# Fitting a minibinder to a periplasmic heavy metal sensor

The surface we are going to look at belongs to a periplasmic heavy metal sensor from Flavobacteriaceae. It was largely helical, with a strip of leucines and methionines set among lysines, arginines and glutamines, and a helical minibinder of 67 residues lay across it.

The target sequence: MKLSYNHKIIFFSAILNGIFTINISAQETCLLGIGGKDDEAIIDFFKLTDTQQAKLRNWGAEMNYRNEVHQNKLKSLLRNHPKETLEDLRTMAYKQKSLLDSMEANMRLVDKRLLGIFTVEQYNAYVLLCNGVQRIPIYVDKSFNEKKQRP

The starting binder: MPSVSEELEELIELLESLIDLGEEFISPEDREEIRELLEEAEAEVESNGDSSPFERFQSAFRSSRRR

In silico complex, binder last:
């Protein structure tokens, strides 16, 4: 069963639902989020080959394995960190941000690997999608892939 | 030096960032706890910005009633 175009837009819109009056110069990275909840939408939208799908699944599993440690630490912070003063809350929030930044970095790494095996046509579609949601595309050097015009 | 109001606004921005980023990485229960902290911080901004002199007076009044 393939997701409809409207369903794919709804998924990306739901991710962007967190527009909390984002800073005028927000510099949000355009993450695909492989290994998350959107793998099927990514496969369908970019028409990934079987090889690309296998890479997506393996790299997603690797990212999830690495991030499990950070998720456990974040849960521990929420349960155990002092929350009595403003400074307690700020300290906890900074520690949580550091953990989430590490998890985002792991996801960015595997997203970049997948984008690295996109065709030029797939990568251009990714850039258009990112521009449509006003996020910064992950850069991949496609000059290496200029010679591959066919699968 | 950052004022209490500035520190509270920074906390709000951090919590909002955690909720946004955390949709991919943390459980709904944990995100709800962070959202509750955000709501408390936003209520503190409203309280501090709305009537600081009035709220200080009320606090002093309540303390004197304990005598």
């Amino acid at each position: 069963m393939k997701l409809s175009y409207n369903h794919k837009i709804i998924f990306f819109s739901a991710i962007l639902n967190g527009i909390f009056t984002i800073n005028i110069s927000a510099q949000e990275t355009c993450l695909l989020g492989i290994g998350g909840k959107d793998d099927e939408a990514i496969i369908d939208f970019f028409k990934l080959t079987d090889t690309q799908q296998a890479k997506l699944r393996n790299w997603g599993a690797e990212m999830n394995y690495r991030n499990e440690v950070h998720q456990n630490k974040l849960k521990s912070l929420l349960r155990n960190h002092p929350k009595e003063t403003l400074e307690d809350l700020r300290t906890m929030a900074y520690k949580q941000k550091s953990l989430l930044d590490s998890m985002e970095a792991n996801m960015r790494l595997v997203d970049k690997r997948l984008l690295g095996i996109f065709t030029v046509e797939q990568y251009n579609a990714y850039v258009l999608l990112c521009n449509g949601v006003q996020r910064i595309p992950i850069y991949v050097d496609k000059s290496f892939n200029e010679k591959k015009q066919r699968p | 030096m950052p004022s209490v109001s500035e520190e509270l606004e920074e906390l709000i921005e951090l919590l909002e960032s955690l909720i946004d980023l955390g949709e991919e990485f943390i459980s709904p229960e944990d995100r709800e706890e962070i959202r509750e902290l955000l709501e408390e911080a936003e209520a503190e901004v409203e309280s501090n910005g709305d009537s600081s002199p009035f709220e200080r007076f009320q606090s002093a009044f309540r303390s004197s009633r304990r005598r």

Every structure here was predicted, and every verdict on binding was calculated from those models rather than measured.

At the outset, the binder's first helix laid Leu11, Leu14, Leu18, Leu21 and Phe25 along the target from Leu89 to Met107. Binder Ile26, in the following loop, touched target Leu74 and Leu100. Around them, binder Glu10, Asp30 and Glu33 paired with positive charges on the target. A script chose the mutations, and each step was compared with the best design up to then, which I will call the working design.

## Step 1: Ile34→Thr/Glu46→Ala/Arg66→Ala

These mutations left computed binding about where it was. Binder Ile34 had rested against target Leu78, whereas threonine hydrogen-bonded to target Gln96, perhaps an even trade. Binder positions 46 and 66 had no steady contact before or after. The starting sequence remained the working design.

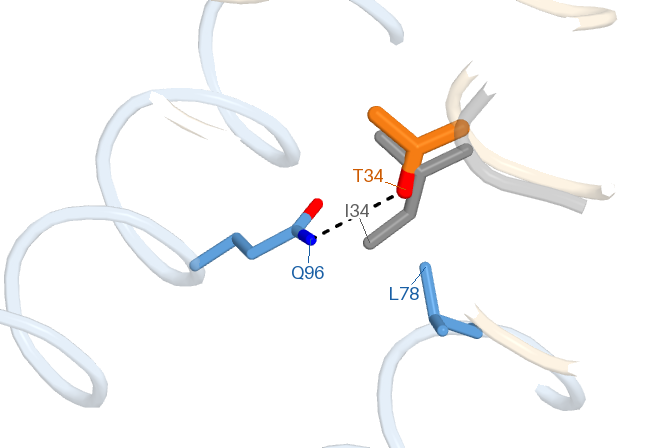
Ile34→Thr beside target Leu78 and Gln96, with the old side chain in gray, the new one in orange and target residues in blue. Dashes in these pictures mark polar contacts in a single prediction; the text counts only contacts that most of the models share.

## Step 2: Ile19→Asn/Glu23→Pro/Asp30→Leu

Computed binding went down with this trio, and the binder could not be placed with confidence. Its Asp30 had formed salt bridges with target Lys75 and Arg79, which leucine cannot do. Proline may also have disturbed the first helix, so the cause stayed open.

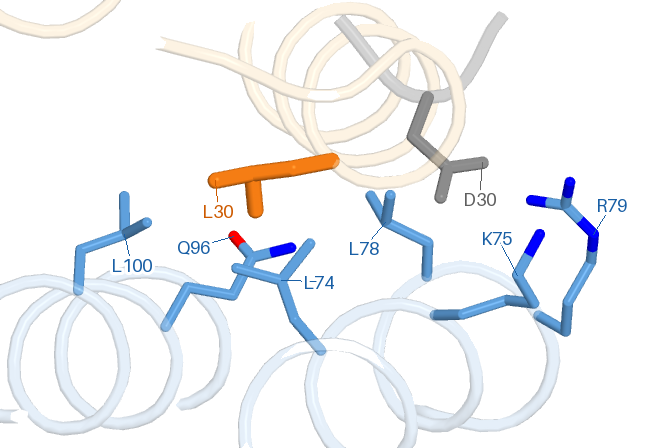
Asp30→Leu laid onto the earlier pose, near target Lys75, Leu78 and Arg79.

## Step 3: Glu13→Ala

Glu13→Ala made little difference to computed binding. Neither side chain kept contact with the target, so this binder glutamate appeared dispensable. The mutation was not kept.

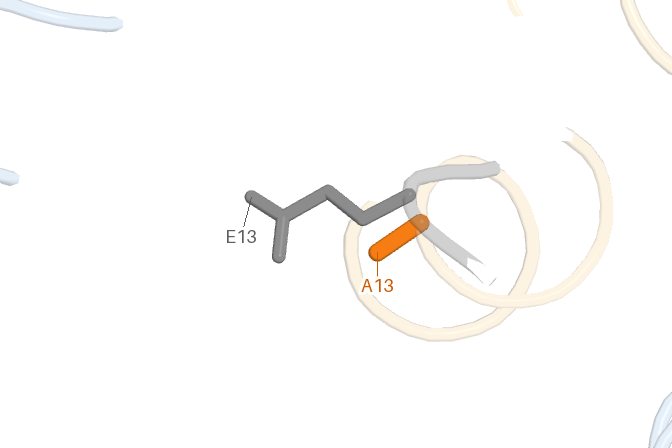
Glu13→Ala, with the old binder laid onto the new pose and no target residue near enough to draw.

## Step 4: Glu16→Lys/Ile19→Leu/Asp20→Arg

Together, these mutations sent computed binding down. None of the original binder residues had steadily touched the target, and the variant's placement was uncertain, so contacts offered no explanation. Reversing two negative charges may have been unfavorable near a site rich in positive ones.

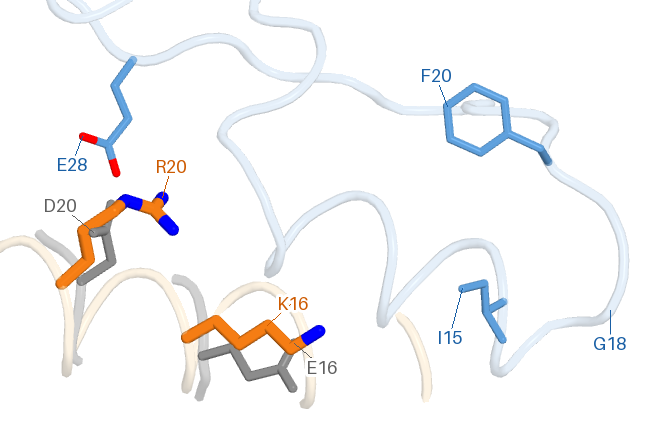
Asp20→Arg and Glu16→Lys, with target Ile15, Gly18, Phe20 and Glu28.

## Step 5: Leu18→Ala

With Leu18→Ala, computed binding held roughly steady. The leucine had touched target Ala93, Gln96, Lys97 and Leu100, while alanine reached only Gln96. The binder shifted, bringing its Ile34 against target Gln96 and its Glu7 near the like charge of target Glu87. Notice that a well-surrounded side chain was not necessarily an essential one. The working design stayed as it was.

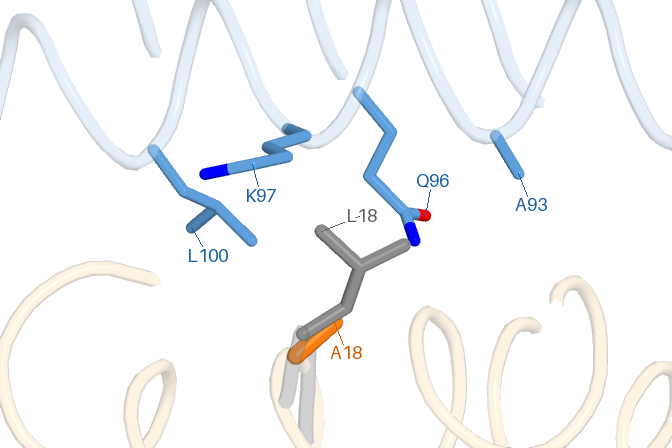
Leu18→Ala among target Ala93, Gln96, Lys97 and Leu100.

## Step 6: Glu7→Gln/Leu18→Ala/Leu37→Ile

This combination scarcely moved computed binding and was set aside. Binder Gln7 kept the glutamate's contact with target Leu86 and added Arg90, while binder Ala18 again met only target Gln96. Binder Leu37 had brushed target Lys83, Leu89 and Met92; isoleucine grazed Met92 alone.

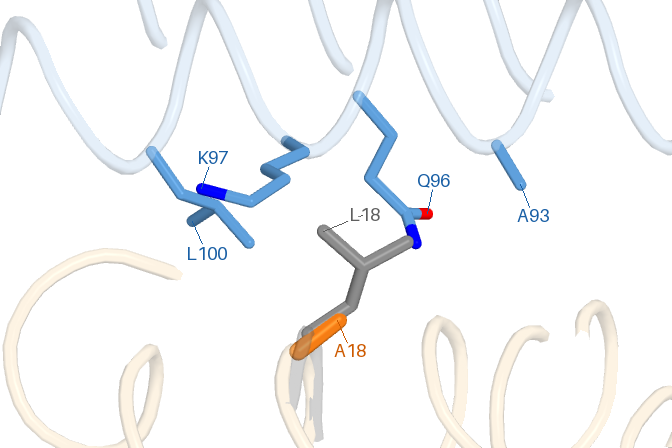
Leu18→Ala in this variant, facing target Ala93, Gln96, Lys97 and Leu100.

## Step 7: Glu16→Leu/Leu21→Phe/Glu33→Ile

Here computed binding fell, and no reliable pose emerged. Binder Leu21 had sat against target Leu100, where a ring may have been too bulky. Isoleucine could not replace the salt bridge from binder Glu33 to target Arg79. Binder Glu16 had no regular partner, although its replacement could also have mattered.

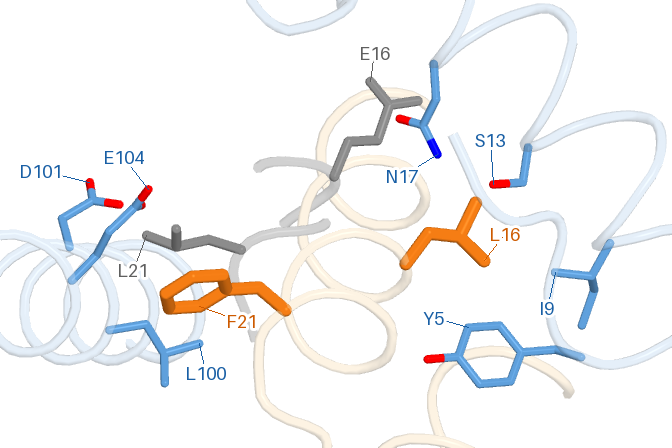
Leu21→Phe and Glu16→Leu, with target residues including Leu100, Asp101 and Glu104.

## Step 8: Leu11→Gln/Leu18→Phe/Glu33→Leu

These three lowered computed binding and left the pose in doubt. Binder Leu11, which had lain against target Leu89 and Arg90, became polar. Binder position 18 grew larger in an already occupied space, and position 33 lost the charge that had paired with target Arg79. Any of them could have been responsible.

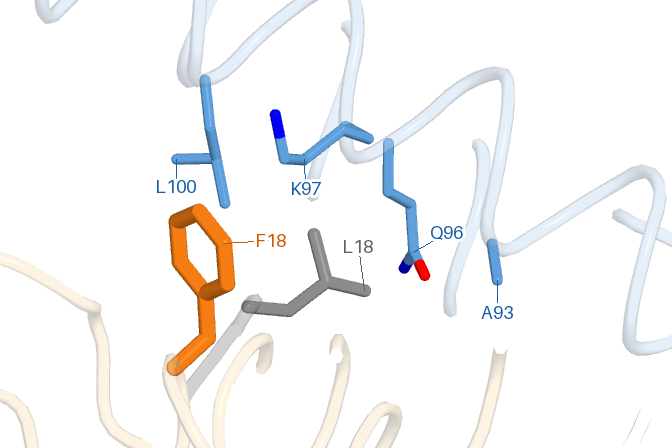
Leu18→Phe laid onto the earlier pose, among target Ala93, Gln96, Lys97 and Leu100.

## Step 9: Leu8→Tyr/Glu16→Asp/Ser17→Pro

Computed binding dropped for this variant, which had no convincing placement. Binder Leu8 and Ser17 had only skimmed target Leu86 and Lys97, respectively, so little direct contact was at stake. Proline lacks the backbone hydrogen that a helix needs, which made it a plausible, though unproven, cause.

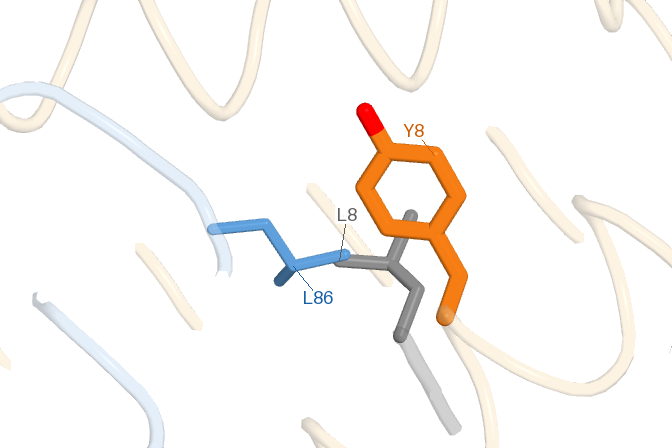
Leu8→Tyr laid onto the earlier pose, next to target Leu86.

## Step 10: Glu7→Tyr/Leu8→Phe/Ile34→Arg

The result of these mutations was lower computed binding, without a trustworthy pose. Two aromatic rings replaced binder residues next to target Leu86, and a long, charged arginine replaced the isoleucine on target Leu78. Crowding was possible, as was repulsion from nearby positive charges.

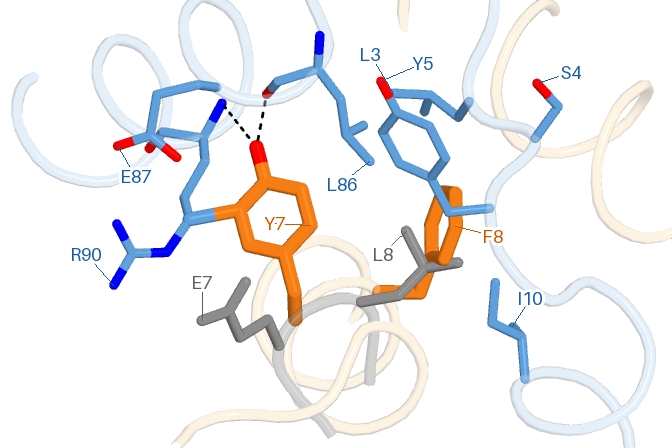
Leu8→Phe and Glu7→Tyr, with target residues including Leu86, Glu87 and Arg90.

## Step 11: Glu7→Gln/Leu18→Ala/Glu24→Tyr

With these mutations, computed binding went up sharply, and all three entered the working design. Binder Glu24 had hardly reached target Gly36. Tyrosine instead lay against target Leu31, Gly33 and Met107, spanning a loop and a helix. Such an uncharged patch would be expected to suit a broad ring better than a carboxylate.

Now recall step 6, where binder Gln7 touched target Leu86 and Arg90 and binder Ala18 touched target Gln96, just as here, without a gain. That pointed to Tyr24, although the comparison was imperfect because step 6 also carried Leu37→Ile.

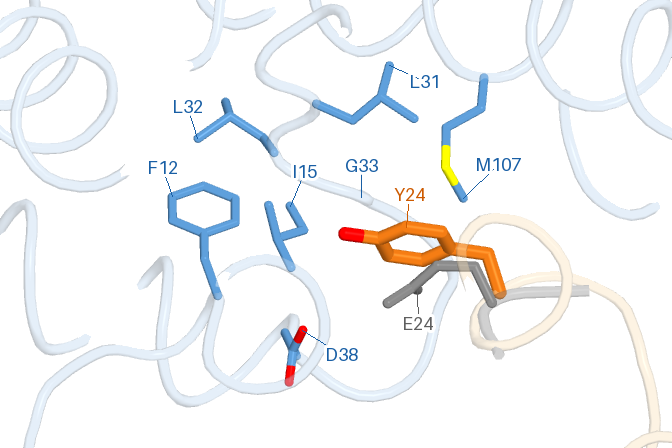
Glu24→Tyr, with target residues including Leu31, Gly33 and Met107.

## Step 12: Ile26→Met

Ile26→Met raised computed binding and was carried forward. From the binder's loop, isoleucine had contacted target Leu74 and Leu100. Methionine kept both and added Gln96 as the pose shifted. Its longer, unbranched chain probably reached farther between the target helices while still suiting the leucines.

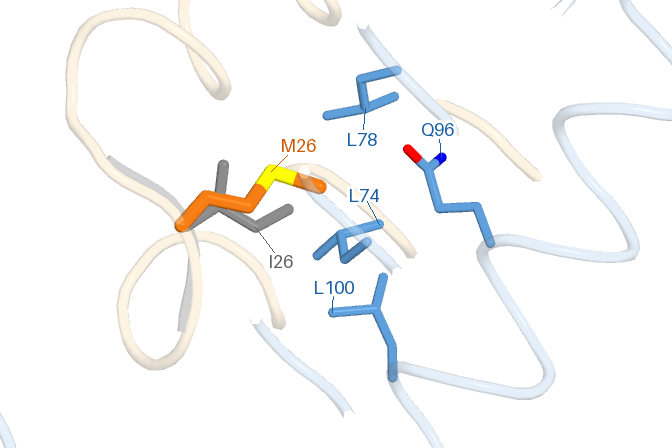
Ile26→Met among target Leu74, Leu78, Gln96 and Leu100.

## Step 13: Val4→Ala/Glu10→Tyr/Ile34→Val

Computed binding fell steeply with this set. Binder Glu10 had made a salt bridge to target Arg90 and a hydrogen bond to Tyr94; tyrosine merely leaned on Arg90. Binder positions 4 and 34 stayed marginal. Elsewhere, the binder's third helix gained contacts while its Leu8, Glu23 and Leu37 lost theirs. Losing the polar anchor was a likely contributor, but it was not tested alone.

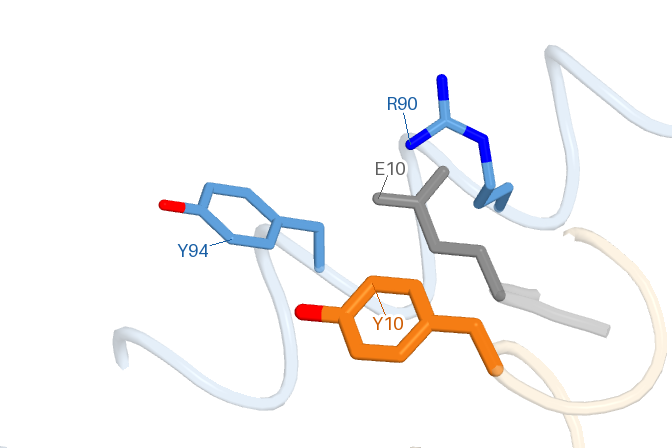
Glu10→Tyr beside target Arg90 and Tyr94.

## Step 14: Ala18→Pro/Glu23→Gln/Asp30→Arg

These changes drove computed binding far down, leaving no dependable pose. Binder Glu23 and Asp30 had paired with target Lys37 and Lys75, respectively; one charge was now removed and the other reversed. Proline in the middle of the main contact helix may have added to the damage.

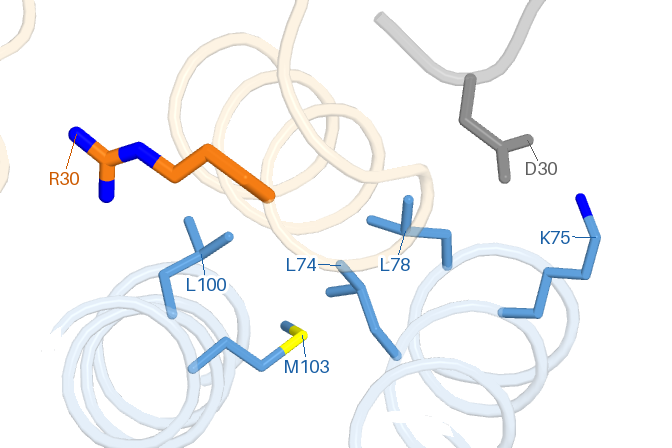
Asp30→Arg laid onto the earlier pose, near target Leu74, Lys75 and Leu78.

## Step 15: Val4→Tyr

After Val4→Tyr, computed binding was essentially unchanged, and valine stayed. The ring turned a glancing touch on target Leu86 into fuller packing, but the binder shifted and its Glu23 lost the salt bridge to target Lys37. The two effects may have cancelled.

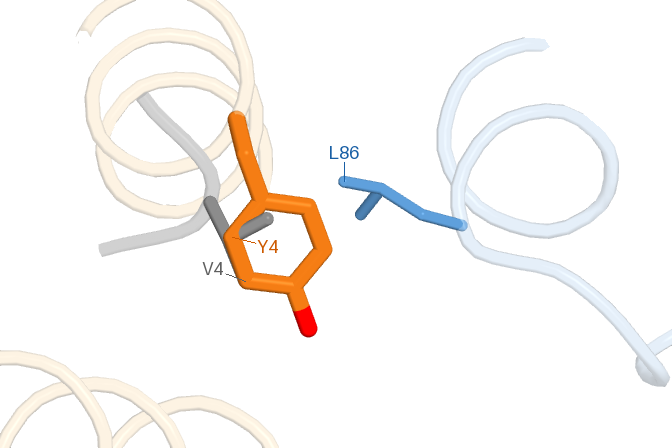
Val4→Tyr next to target Leu86.

## Step 16: Glu10→Asp/Phe25→Tyr/Phe57→Met

A large drop in computed binding followed these mutations. Binder Asp10 still bonded to target Arg90 and Tyr94 but no longer packed against the latter. Binder Tyr25 kept the phenylalanine's packing but lost the backbone hydrogen bond to target Gln71, and position 57 stayed out of steady contact. As the pose moved, binder Tyr24 left target Leu31 and binder Glu23 left target Lys37. Conservative changes had apparently unsettled the wider fit.

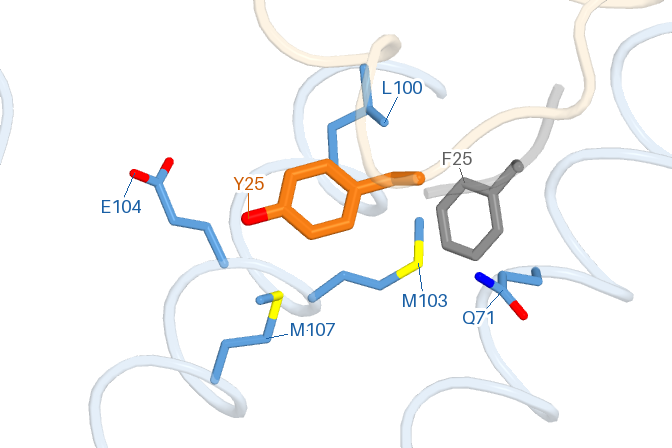
Phe25→Tyr, with the old binder laid onto the new pose, near target Gln71, Leu100, Met103, Glu104 and Met107.

## Step 17: Asp20→Arg

Asp20→Arg left computed binding about level and was not adopted. The aspartate had no steady partner, whereas arginine formed a salt bridge with target Glu28 in a shifted pose. Charge pairs at the edge of an interface compete with water, which may explain the lack of benefit.

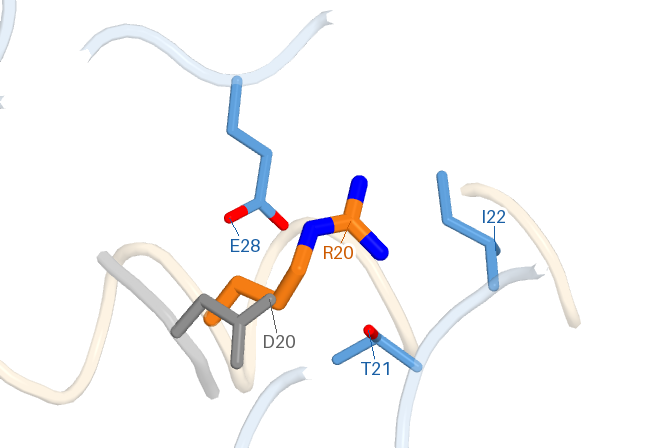
Asp20→Arg with target Thr21, Ile22 and Glu28.

## Step 18: Ser3→Thr

Computed binding showed no clear response to Ser3→Thr, so serine remained. Neither residue held on to the target. Elsewhere, binder Tyr24 gained a hydrogen bond to the backbone of target Leu31 and binder Phe57 met target Leu89, while polar links to target Lys37 and Gln71 disappeared. Evidently those details could vary at little net cost.

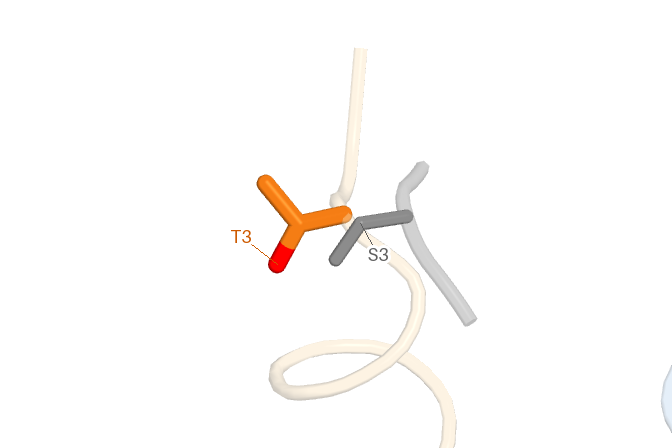
Ser3→Thr, with the old binder laid onto the new pose and no target residue within drawing distance.

## Step 19: Glu10→Gln/Leu11→Met/Glu23→Tyr

This trio brought computed binding down. Binder Gln10 offered only a hydrogen bond to target Arg90, and binder Tyr23 grazed target Asp38 instead of pairing with Lys37. Binder Met11 added target Leu86 to its contacts, but the pose shifted and binder Met26 lost target Gln96 and Leu100. The lost salt bridges and loop packing plausibly outweighed that addition.

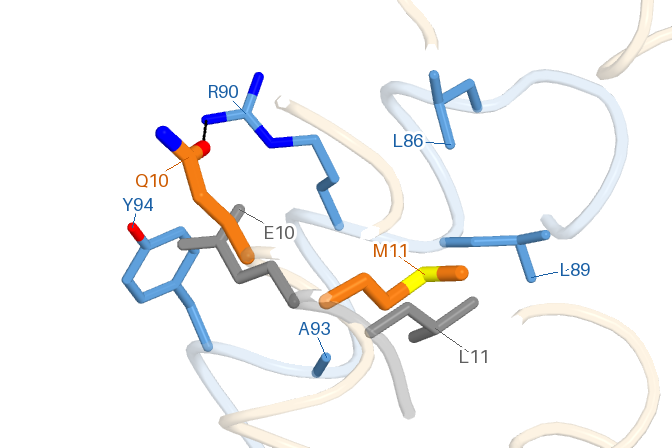
Leu11→Met and Glu10→Gln, with target Leu86, Leu89, Arg90, Ala93 and Tyr94.

## The final design: Glu7→Gln/Leu18→Ala/Glu24→Tyr/Ile26→Met

The best design overall came from step 12. Its computed binding was far above that of the start, and its interface was predicted with confidence.

Its sequence: MPSVSEQLEELIELLESAIDLGEYFMSPEDREEIRELLEEAEAEVESNGDSSPFERFQSAFRSSRRR

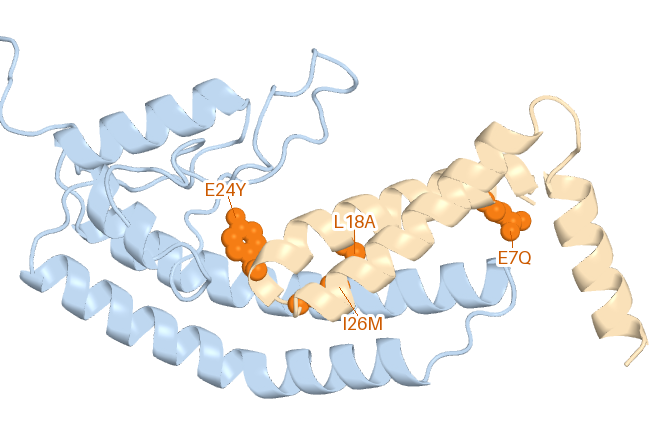
The whole final complex, with the target in pale blue, the binder in pale orange and the mutated side chains as orange spheres.

So what did this target want? The predictions favored a hydrophobic stripe on the binder's first helix: Leu11 against target Leu89 and Arg90, Leu14 against Ala93, Tyr94 and Lys97, and Leu21 and Phe25 around Leu100. Alanine was enough at binder position 18. The gains came with an aromatic ring at position 24, facing target Leu31, Gly33 and Met107, and a flexible methionine at position 26, reaching target Leu74, Gln96 and Leu100. Of those two, only the methionine was tested alone.

Around that core, the predictions favored keeping acidic side chains, especially binder Glu10 by target Arg90 and Tyr94, and binder Asp30 by target Lys75. Extra contacts from binder positions 4 and 20 brought no clear gain. The warnings all came from combined mutations and were therefore less certain, but they argued against proline in the first helix, a polar residue at position 11, larger side chains at 18, 21 or 25, and removal of those acidic anchors.